Shaping a minibinder to a CENP-V/GFA domain

The surface this binder covers on its target, a CENP-V/GFA domain-containing protein, combines strands bearing aromatic and aliphatic side chains with more polar loops. The binder is an 86-residue miniprotein built from strands. All structures and effects on binding described here are computed predictions, not measurements.

Target sequence: MESIKNGSCLCKEVHYQLEGDFDCFYLCHCSYCQKDTGSAHSANLFSSNSRLKWTKGESYVRTFTLPSTRHVKSFCSKCGSALPSIQNNGELLVIPAGSLDTPITIKPNAHLFTDSRADWDNKLEALDSFTGLPS

Starting design: QEEVELEFEVELLEGEREPFFIVVTRPGGPKYLLLFVVDEEGNLQILGVIKVSKNNSKYEVISEEVEVIERDGKRYFRVRARLRKQ

Backbone model:
Amino acid sequence: MESIKNGSCLCKEVHYQLEGDFDCFYLCHCSYCQKDTGSAHSANLFSSNSRLKWTKGESYVRTFTLPSTRHVKSFCSKCGSALPSIQNNGELLVIPAGSLDTPITIKPNAHLFTDSRADWDNKLEALDSFTGLPS
Amino acid sequence: QEEVELEFEVELLEGEREPFFIVVTRPGGPKYLLLFVVDEEGNLQILGVIKVSKNNSKYEVISEEVEVIERDGKRYFRVRARLRKQ
């Protein structure tokens, strides 16, 4: 039973739909992923059997490939937020977890490239936690 | 117990500094999703293998043969890997 998943960009000018299942879910801490996201790591789901359909705003989708690498970023040209990319000559779909509106039912499989993680990306779970703003 | 042999090519890209996935499809058969990295010495390393199905299965690499070949001005890793279900 194939499920239908929906996602969108931050400004909501781009919407997409996925038909299929995720193969795996990884958190990558390499330097390219840090630069790509502006954060500690990427959070991507991977699928070799899903179909991607842009249901709104396909003309705003831009794709960048870092020269001499396999690093690909698709994003909304209006707000910059990350969107799914097609790689491996159409055989692999890479989905930023944060772009999904449908709940994600699988857990991350692992962290990758933790030797490259930023100095501040250590023991984050030990920090104080607030359900809203502090104080 | 069940062993699978895969043979494929992966283009060697000089700027590669992060892990990447390649899908390998056997004729009429299942897809395998392989996770790679190229280490600092330029050697290709297989970090993980998933057989894609309704219930994905993890496979381990039993042995691998990797050579670098050149074709039409581009370089490739030619890989023959033997795999076994974990």
């Amino acid at each position: 039973m194939e499920s239908i998943k929906n996602g969108s960009c931050l400004c909501k000018e781009v919407h997409y739909q996925l038909e299929g299942d995720f193969d795996c879910f990884y958190l990558c801490h390499c330097s390219y992923c840090q630069k790509d996201t502006g954060s500690a790591h990427s959070a991507n789901l991977f699928s070799s059997n899903s179909r991607l359909k842009w249901t709104k705003g396909e003309s705003y989708v831009r794709t960048f490939t870092l020269p001499s690498t396999r690093h690909v970023k698709s994003f909304c040209s209006k707000c910059g937020s990350a969107l799914p990319s097609i790689q491996n000559n159409g055989e692999l779909l890479v989905i930023p977890a944060g772009s999904l509106d449908t709940p994600i039912t699988i857990k991350p499989n692992a962290h990758l490239f933790t030797d490259s993680r930023a100095d501040w990306d250590n023991k984050l779970e030990a920090l104080d936690s607030f359900t809203g703003l502090p104080s | 117990q069940e062993e699978v042999e895969l043979e494929f090519e992966v283009e060697l890209l000089e700027g590669e500094r992060e892990p990447f996935f390649i899908v390998v499809t056997r004729p009429g058969g299942p897809k395998y999703l392989l996770l790679f990295v190229v280490d600092e010495e330029g050697n290709l390393q297989i970090l993980g293998v998933i057989k894609v199905s309704k219930n994905n299965s993890k496979y381990e690499v039993i042995s691998e043969e990797v050579e670098v070949i050149e074709r039409d001005g581009k370089r490739y890793f030619r890989v023959r890997a033997r795999l076994r279900k974990q």

Each variant is compared with the working design, the best so far. Substitutions always refer to the binder.

The first variant is G15D/E18G/F21I/G48D. Gly15 makes backbone hydrogen bonds with target Tyr32 and Ser68, Glu18 hydrogen-bonds to target His71, Phe21 covers target Cys24, Tyr26 and Phe46, and Gly48 has no steady partner. Predicted binding is stronger, and this becomes the working design. Asp15 adds packing against target Ser68, Ile21 trades target Cys24 for Leu92, and Asp48 hydrogen-bonds to target Tyr26. Together these may outweigh the contacts given up at position 18.

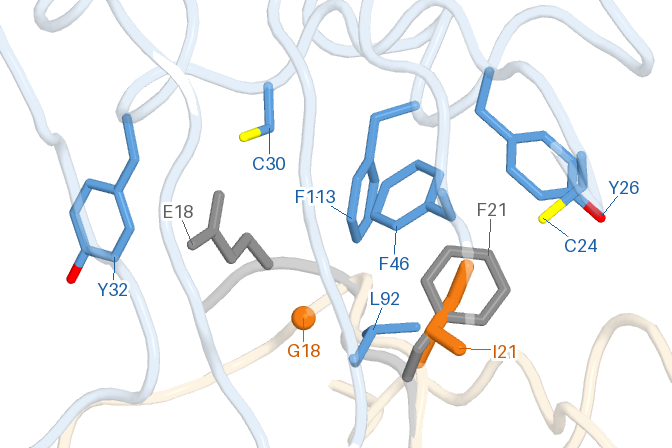
F21I and E18G near target Tyr26, Cys30, Phe46 and Leu92, with old side chains gray, new ones orange and target residues blue. Dashes in these pictures mark polar contacts in a single prediction; the description keeps to bonds found in a majority of the models.

In E11Y/R17F/I50V/N56L, the outgoing Glu11 has a backbone hydrogen bond to target Arg70. Arg17 grazes target Phe113, Ile50 rests on target Cys24, and Asn56 hydrogen-bonds to target Asp23. Predicted binding is much weaker. No reliable complex emerges, so the cause is uncertain, although leucine cannot supply asparagine's side-chain hydrogen bonds.

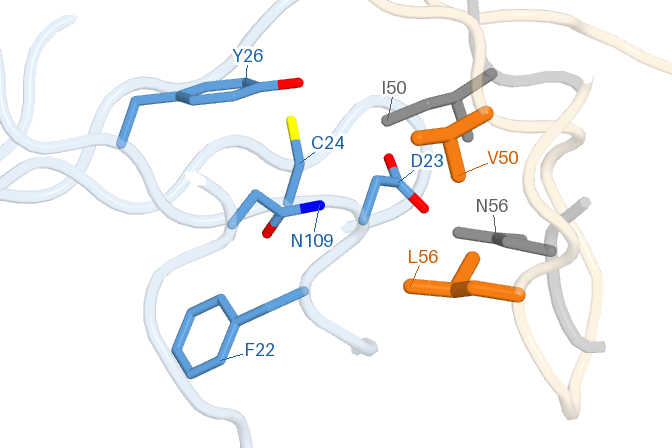
N56L and I50V with target Asp23, Cys24 and Tyr26.

E16Y/V23N/K31H replaces Glu16, which forms a salt bridge with target Arg70; Val23, which packs against target Glu91 and Leu92; and Lys31, which bonds to the backbone of target Ser48. The model predicts much weaker binding. Tyr16 lies against target Arg70 without pairing charges, while Asn23 and His31 only brush the surface. The loss is probably shared.

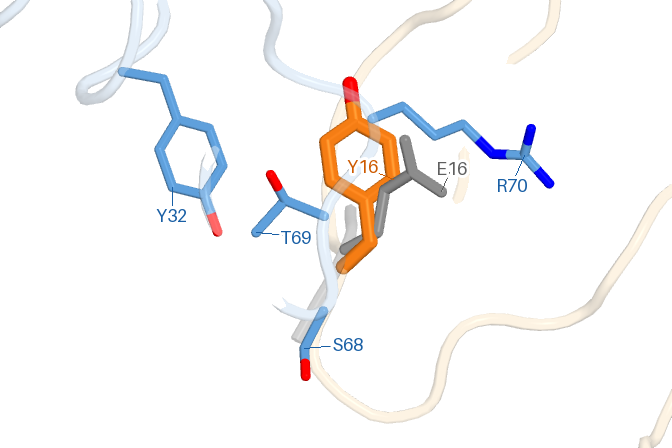
E16Y with target Tyr32, Thr69 and Arg70.

D15Q/E16F/V23F/L33F alters the Glu16 and Val23 contacts again, along with Asp15, beside target Tyr32 and Ser68, and Leu33, against target Asp23. Predicted binding weakens sharply. The phenylalanines all find packing partners, but the salt bridge and the backbone bonds at position 15 disappear, and Ile21 leaves target Tyr26. Added bulk seems a poor exchange for that fit.

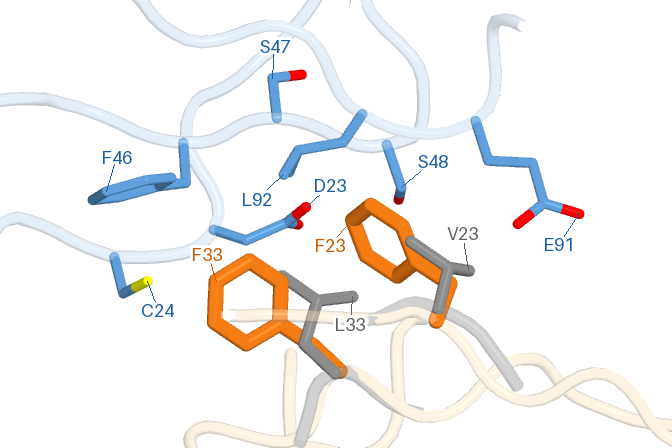
V23F and L33F with target Cys24, Phe46, Ser48 and Leu92.

E11R/I21S/L35T/N56A changes Glu11 and Asn56, bonded to target Arg70 and Asp23 respectively, and Ile21 and Leu35, which both pack on target Tyr26. Binding is predicted to be far weaker. The binder has no dependable placement, plausibly because small polar side chains cover a hydrophobic patch poorly.

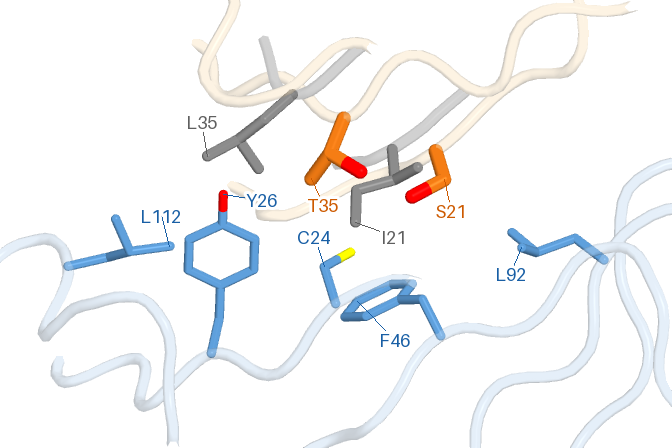
I21S and L35T with target Tyr26, Phe46, Leu92 and Leu112.

In L13M/R17G/L35I/D48L, the original Leu13 lies along target residues 68 to 70 and Arg17 makes only glancing contact. Leu35 touches target Tyr26 and Leu112, and Asp48 bonds to that same tyrosine. Predicted binding is essentially unchanged, and the working design stays. Met13 keeps leucine's partners, and new bonds from Glu14 to target Ser68 may offset the loss of the Leu112 contact and the Tyr26 bond.

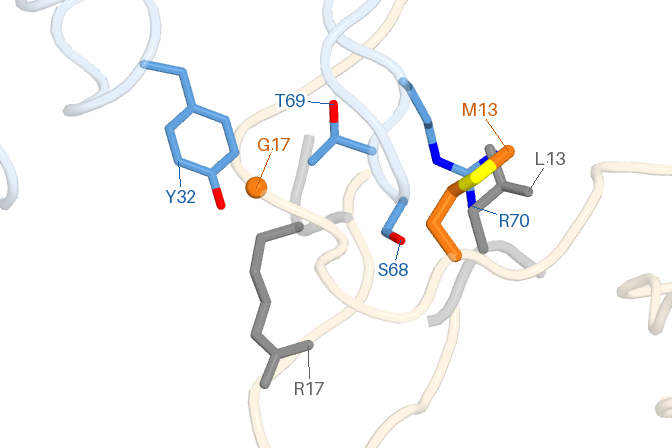
L13M and R17G with target Tyr32, Ser68, Thr69 and Arg70.

V10E/D15I/L33T replaces Val10, at the fringe of target Arg70; Asp15, bonded through its backbone to target Tyr32 and Ser68; and Leu33, on target Asp23. Much weaker binding is predicted. Glu10 gains a salt bridge to the arginine, but the binder shifts and Ile21 leaves target Tyr26 and Phe46. The new charge pair apparently cannot make up for the displaced packing.

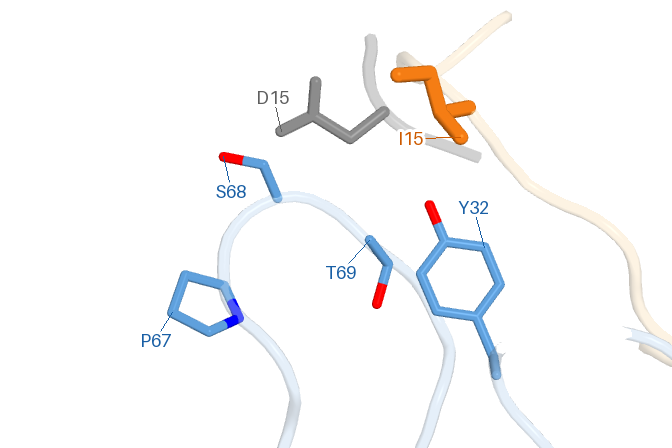
D15I with target Tyr32, Ser68 and Thr69.

P19I/F20Y/I21F/F36E changes Pro19, which sits against target Cys28, Leu112 and Phe113, and Ile21, on the neighbouring hydrophobic patch. Phe20 packs on target Arg70, which Phe36 just reaches. Predicted binding falls steeply, with no trustworthy arrangement of the chains. Losing proline's rigidity or putting a charge into a strand might disturb the binder itself.

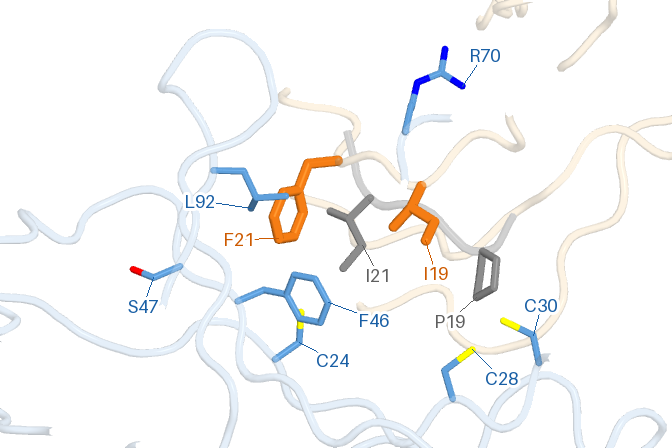
I21F and P19I, laid onto the earlier design's pose, with target Cys24, Cys28, Phe46 and Leu92.

In R17K/V37A/V68I/F77R, Arg17 starts out grazing target Phe113 and Val37 packs against it, while Val68 and Phe77 have no steady target contact. Predicted binding is stronger, and all four substitutions join the working design. Lys17 packs on target Tyr32, Asp15 now bonds to that tyrosine through its side chain, and Ala37 still reaches target Phe113. A better-seated loop may explain the gain, despite Arg77 bringing positive charge near target Arg70.

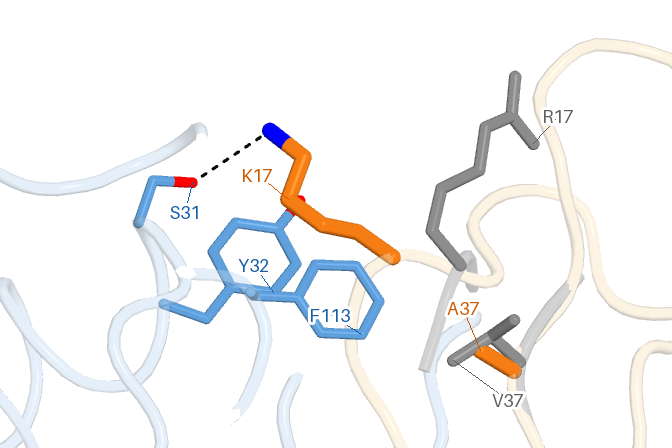
R17K and V37A with target Ser31, Tyr32 and Phe113.

Q1G/L12I/L34V changes three residues with no steady hold on the target. The prediction is for stronger binding, so the working design takes these too. Ile12 only skims target Arg70, and Asn56 loses its bond to the side chain of target Asp23. The contacts do not explain the improvement.

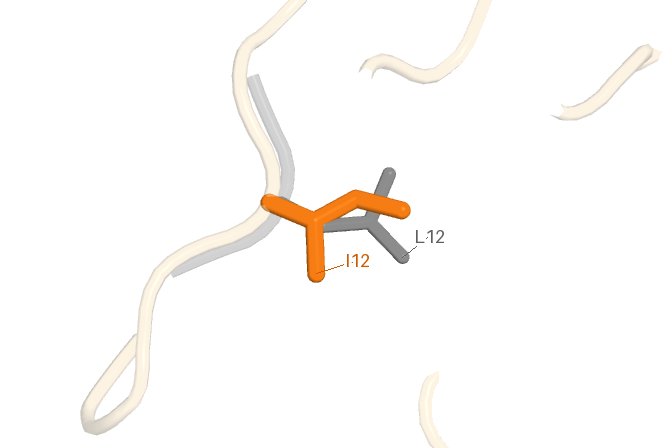
L12I, with no target residue close enough to be drawn.

V10W/E11Y/L13H/F20W surrounds target Arg70, which Val10 grazes, Glu11 bonds through its backbone, and Leu13 and Phe20 pack against. Predicted binding is far weaker. The new residues all contact the arginine, but Glu14 loses its hold on target Ser68 and Asp15 its bond to target Tyr32. The larger rings may unseat the loop.

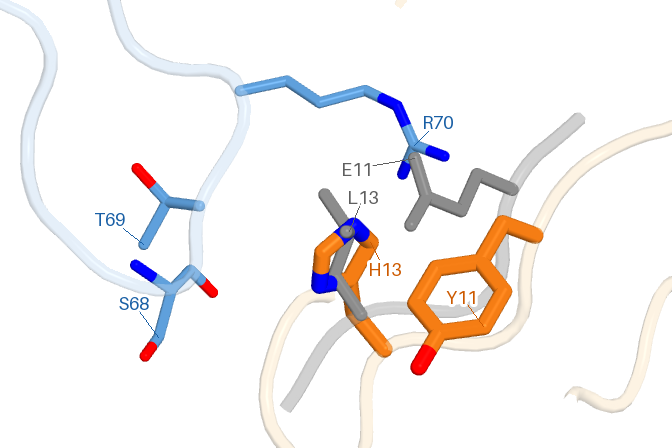
L13H and E11Y with target Ser68, Thr69 and Arg70.

L13E/D15F/F20Y/I22T replaces Leu13 and Phe20, both on target Arg70; Asp15, bonded to target Tyr32; and Ile22, on target Asn88. This gives much weaker predicted binding. Thr22 hydrogen-bonds to the asparagine, but Glu13 forms no salt bridge, Phe15 abandons the tyrosine, and Glu14 releases target Ser68. Disruption of the loop's polar contacts is a likely contributor.

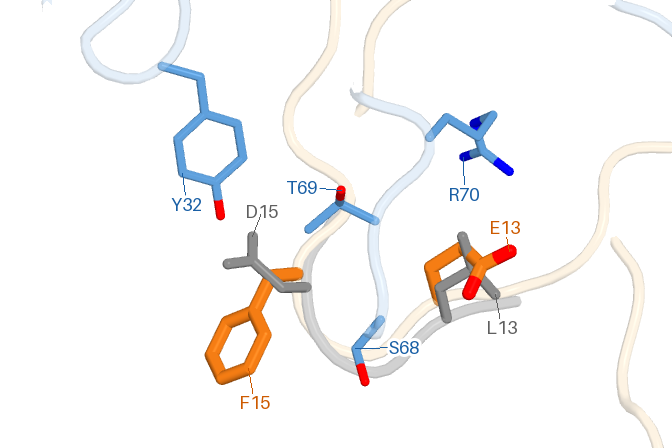
D15F and L13E with target Tyr32, Ser68, Thr69 and Arg70.

L13R/P19I/I21Y/R77Q changes Leu13 and Arg77, both near target Arg70, together with Pro19, on target Cys28 and Phe113, and Ile21, on target Tyr26 and Phe46. Predicted binding drops greatly. The binder shifts, with Ile19 taking over Tyr26 and Phe46 as Tyr21 moves toward target Asn88. Gln77 removes a clash of like charges, but Arg13 introduces another, so repulsion may compound the altered fit.

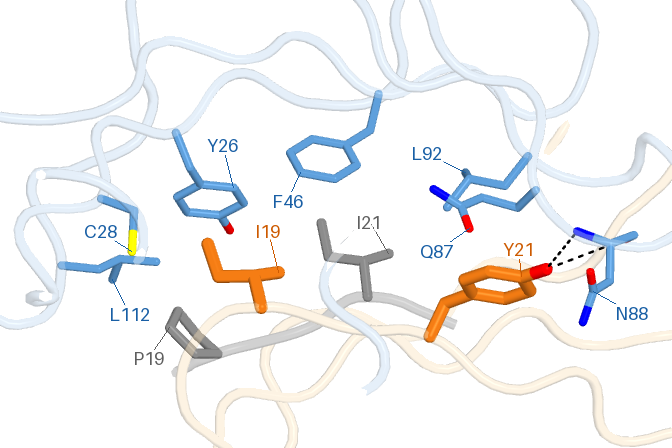
I21Y and P19I with target Tyr26, Phe46, Asn88 and Leu92.

In E11A/G18R/K31Q/F36Y, the departing Glu11 and Phe36 contact target Arg70, Gly18 lightly touches target Cys30 and Phe113, and Lys31 bonds to the backbone of target Ser48. Predicted binding is weaker. Ala11 keeps the backbone bond, and Arg18 reaches target Tyr32 and His71, but Lys17 no longer packs on that tyrosine. The long side chain at 18 may displace its neighbour.

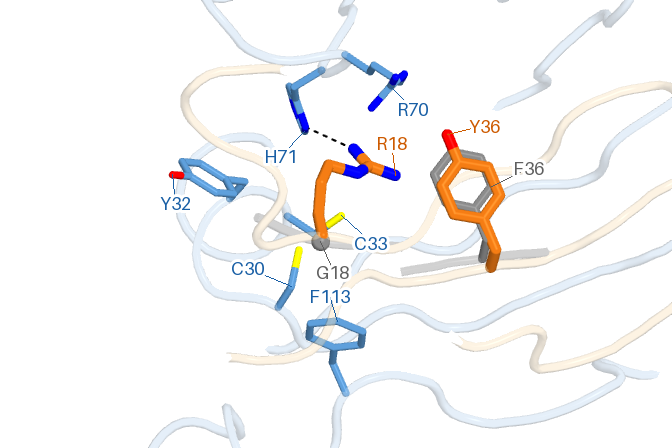
G18R and F36Y with target Cys30, Tyr32, Arg70 and His71.

E11I/K17E/L33V replaces Glu11, at target Arg70; Lys17, which bonds to target Ser31 and packs on target Tyr32; and Leu33, at target Asp23. Far weaker binding is predicted, and no credible complex forms in the model. Reversing the charge in an already acidic binder loop could contribute.

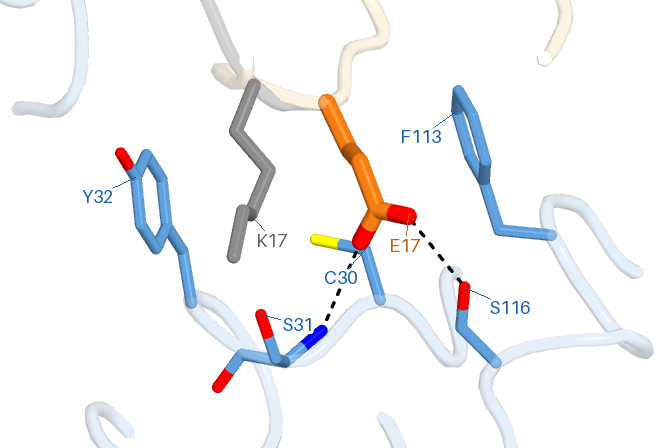
K17E with target Cys30, Ser31 and Tyr32.

E11D/F36Y/D48M changes Glu11 and Phe36, both against target Arg70, and Asp48, bonded to target Tyr26. Predicted binding is much weaker. Asp11 adds a salt bridge and Tyr36 a hydrogen bond to the arginine, while Met48 merely packs on the tyrosine. The contacts explain this poorly, since a variant with Leu48 also lost that bond without an overall penalty.

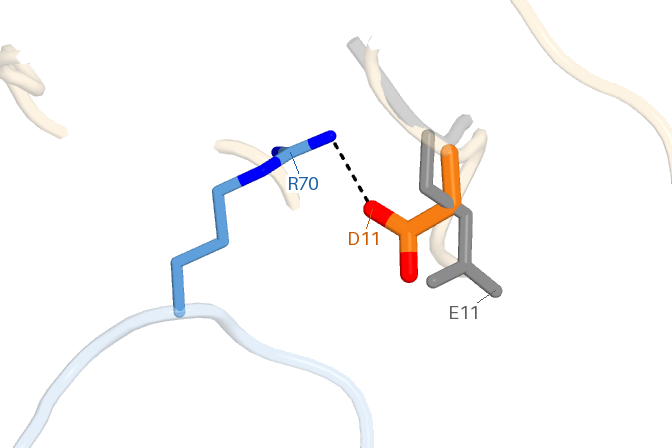
E11D with target Arg70.

I21F/V23M/N56P alters Ile21 and Val23, which share target Leu92, and Asn56, bonded to the backbone of target Asp23. Binding weakens greatly in the prediction. Phe21 adds target Cys24, but Met23 leaves the leucine, Pro56 cannot donate a hydrogen bond, and Lys31 releases target Ser48. Phe21 was present in the starting design, so the other changes may matter as much or more.

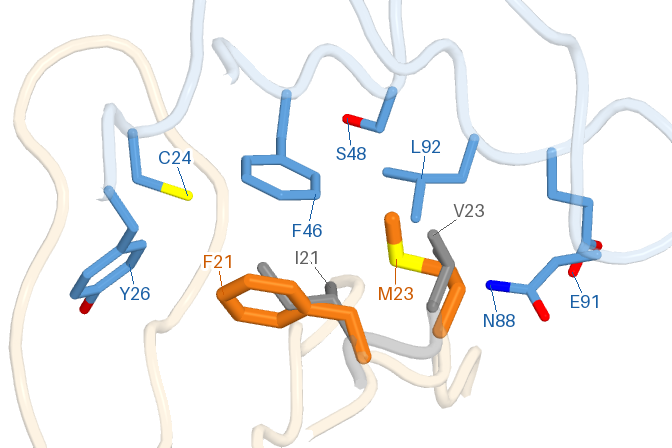
I21F and V23M with target Cys24, Tyr26, Phe46 and Leu92.

I21S/I22H/L35V/N56F replaces Ile21 and Leu35, on the patch around target Tyr26; Ile22, on target Asn88; and Asn56, at target Asp23. The result is much weaker predicted binding. Ser21 retains only target Leu92, Val35 falls short of target Leu112, and Phe56 packs without a hydrogen bond. Thinner hydrophobic coverage is a likely cause.

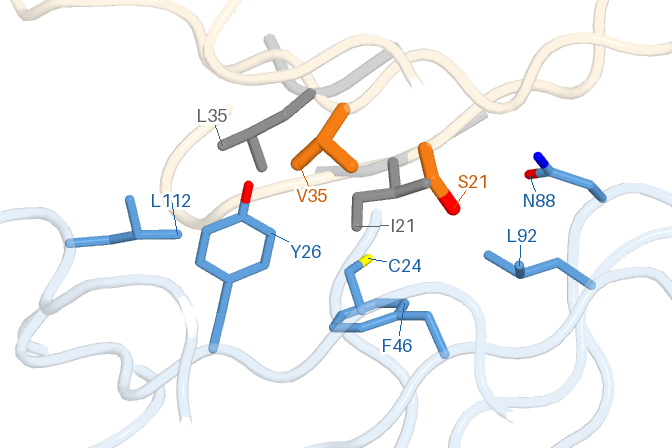
I21S and L35V with target Tyr26, Phe46, Leu92 and Leu112.

The best design combines G15D/E18G/F21I/G48D, R17K/V37A/V68I/F77R and Q1G/L12I/L34V. Its interface is modelled with confidence, and its predicted binding is much stronger than that of the starting design.

Final design: GEEVELEFEVEILEDEKGPFIIVVTRPGGPKYLVLFAVDEEGNLQILDVIKVSKNNSKYEVISEEVEIIERDGKRYRRVRARLRKQ

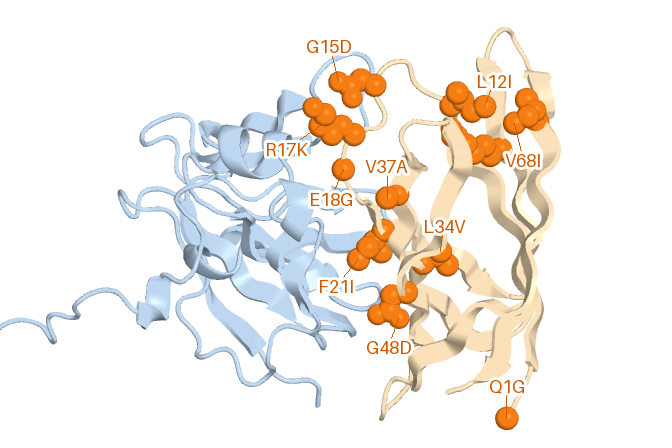
The final complex, with the target pale blue, the binder pale orange and side chains that differ from the start as orange spheres.

Because substitutions always came in groups, the preferences at individual positions remain inferences. The predictions favor compact hydrophobic side chains over the target's nonpolar patch: Pro19 against Cys28 and Phe113, Ile21 against Tyr26 and Phe46, Val23 against Leu92, and Leu35 against Tyr26 and Leu112. They also favor a polar binder loop, with Glu14 bonding to target Ser68, Asp15 to target Tyr32, Glu16 to target Arg70 and Lys17 to target Ser31, followed by a small residue at 18. Leu13 and Phe20 pack against target Arg70, while Lys31 and Asn56 donate hydrogen bonds to the target backbone at Ser48 and Asp23.

The predictions disfavor aromatic rings at binder positions 15 and 16, serine or tyrosine at 21, and replacing Pro19, Val23 or Asn56. Extra bonds to target Arg70 do not by themselves mark a better design. This surface appears to reward keeping the hydrophobic packing and the polar loop seated together.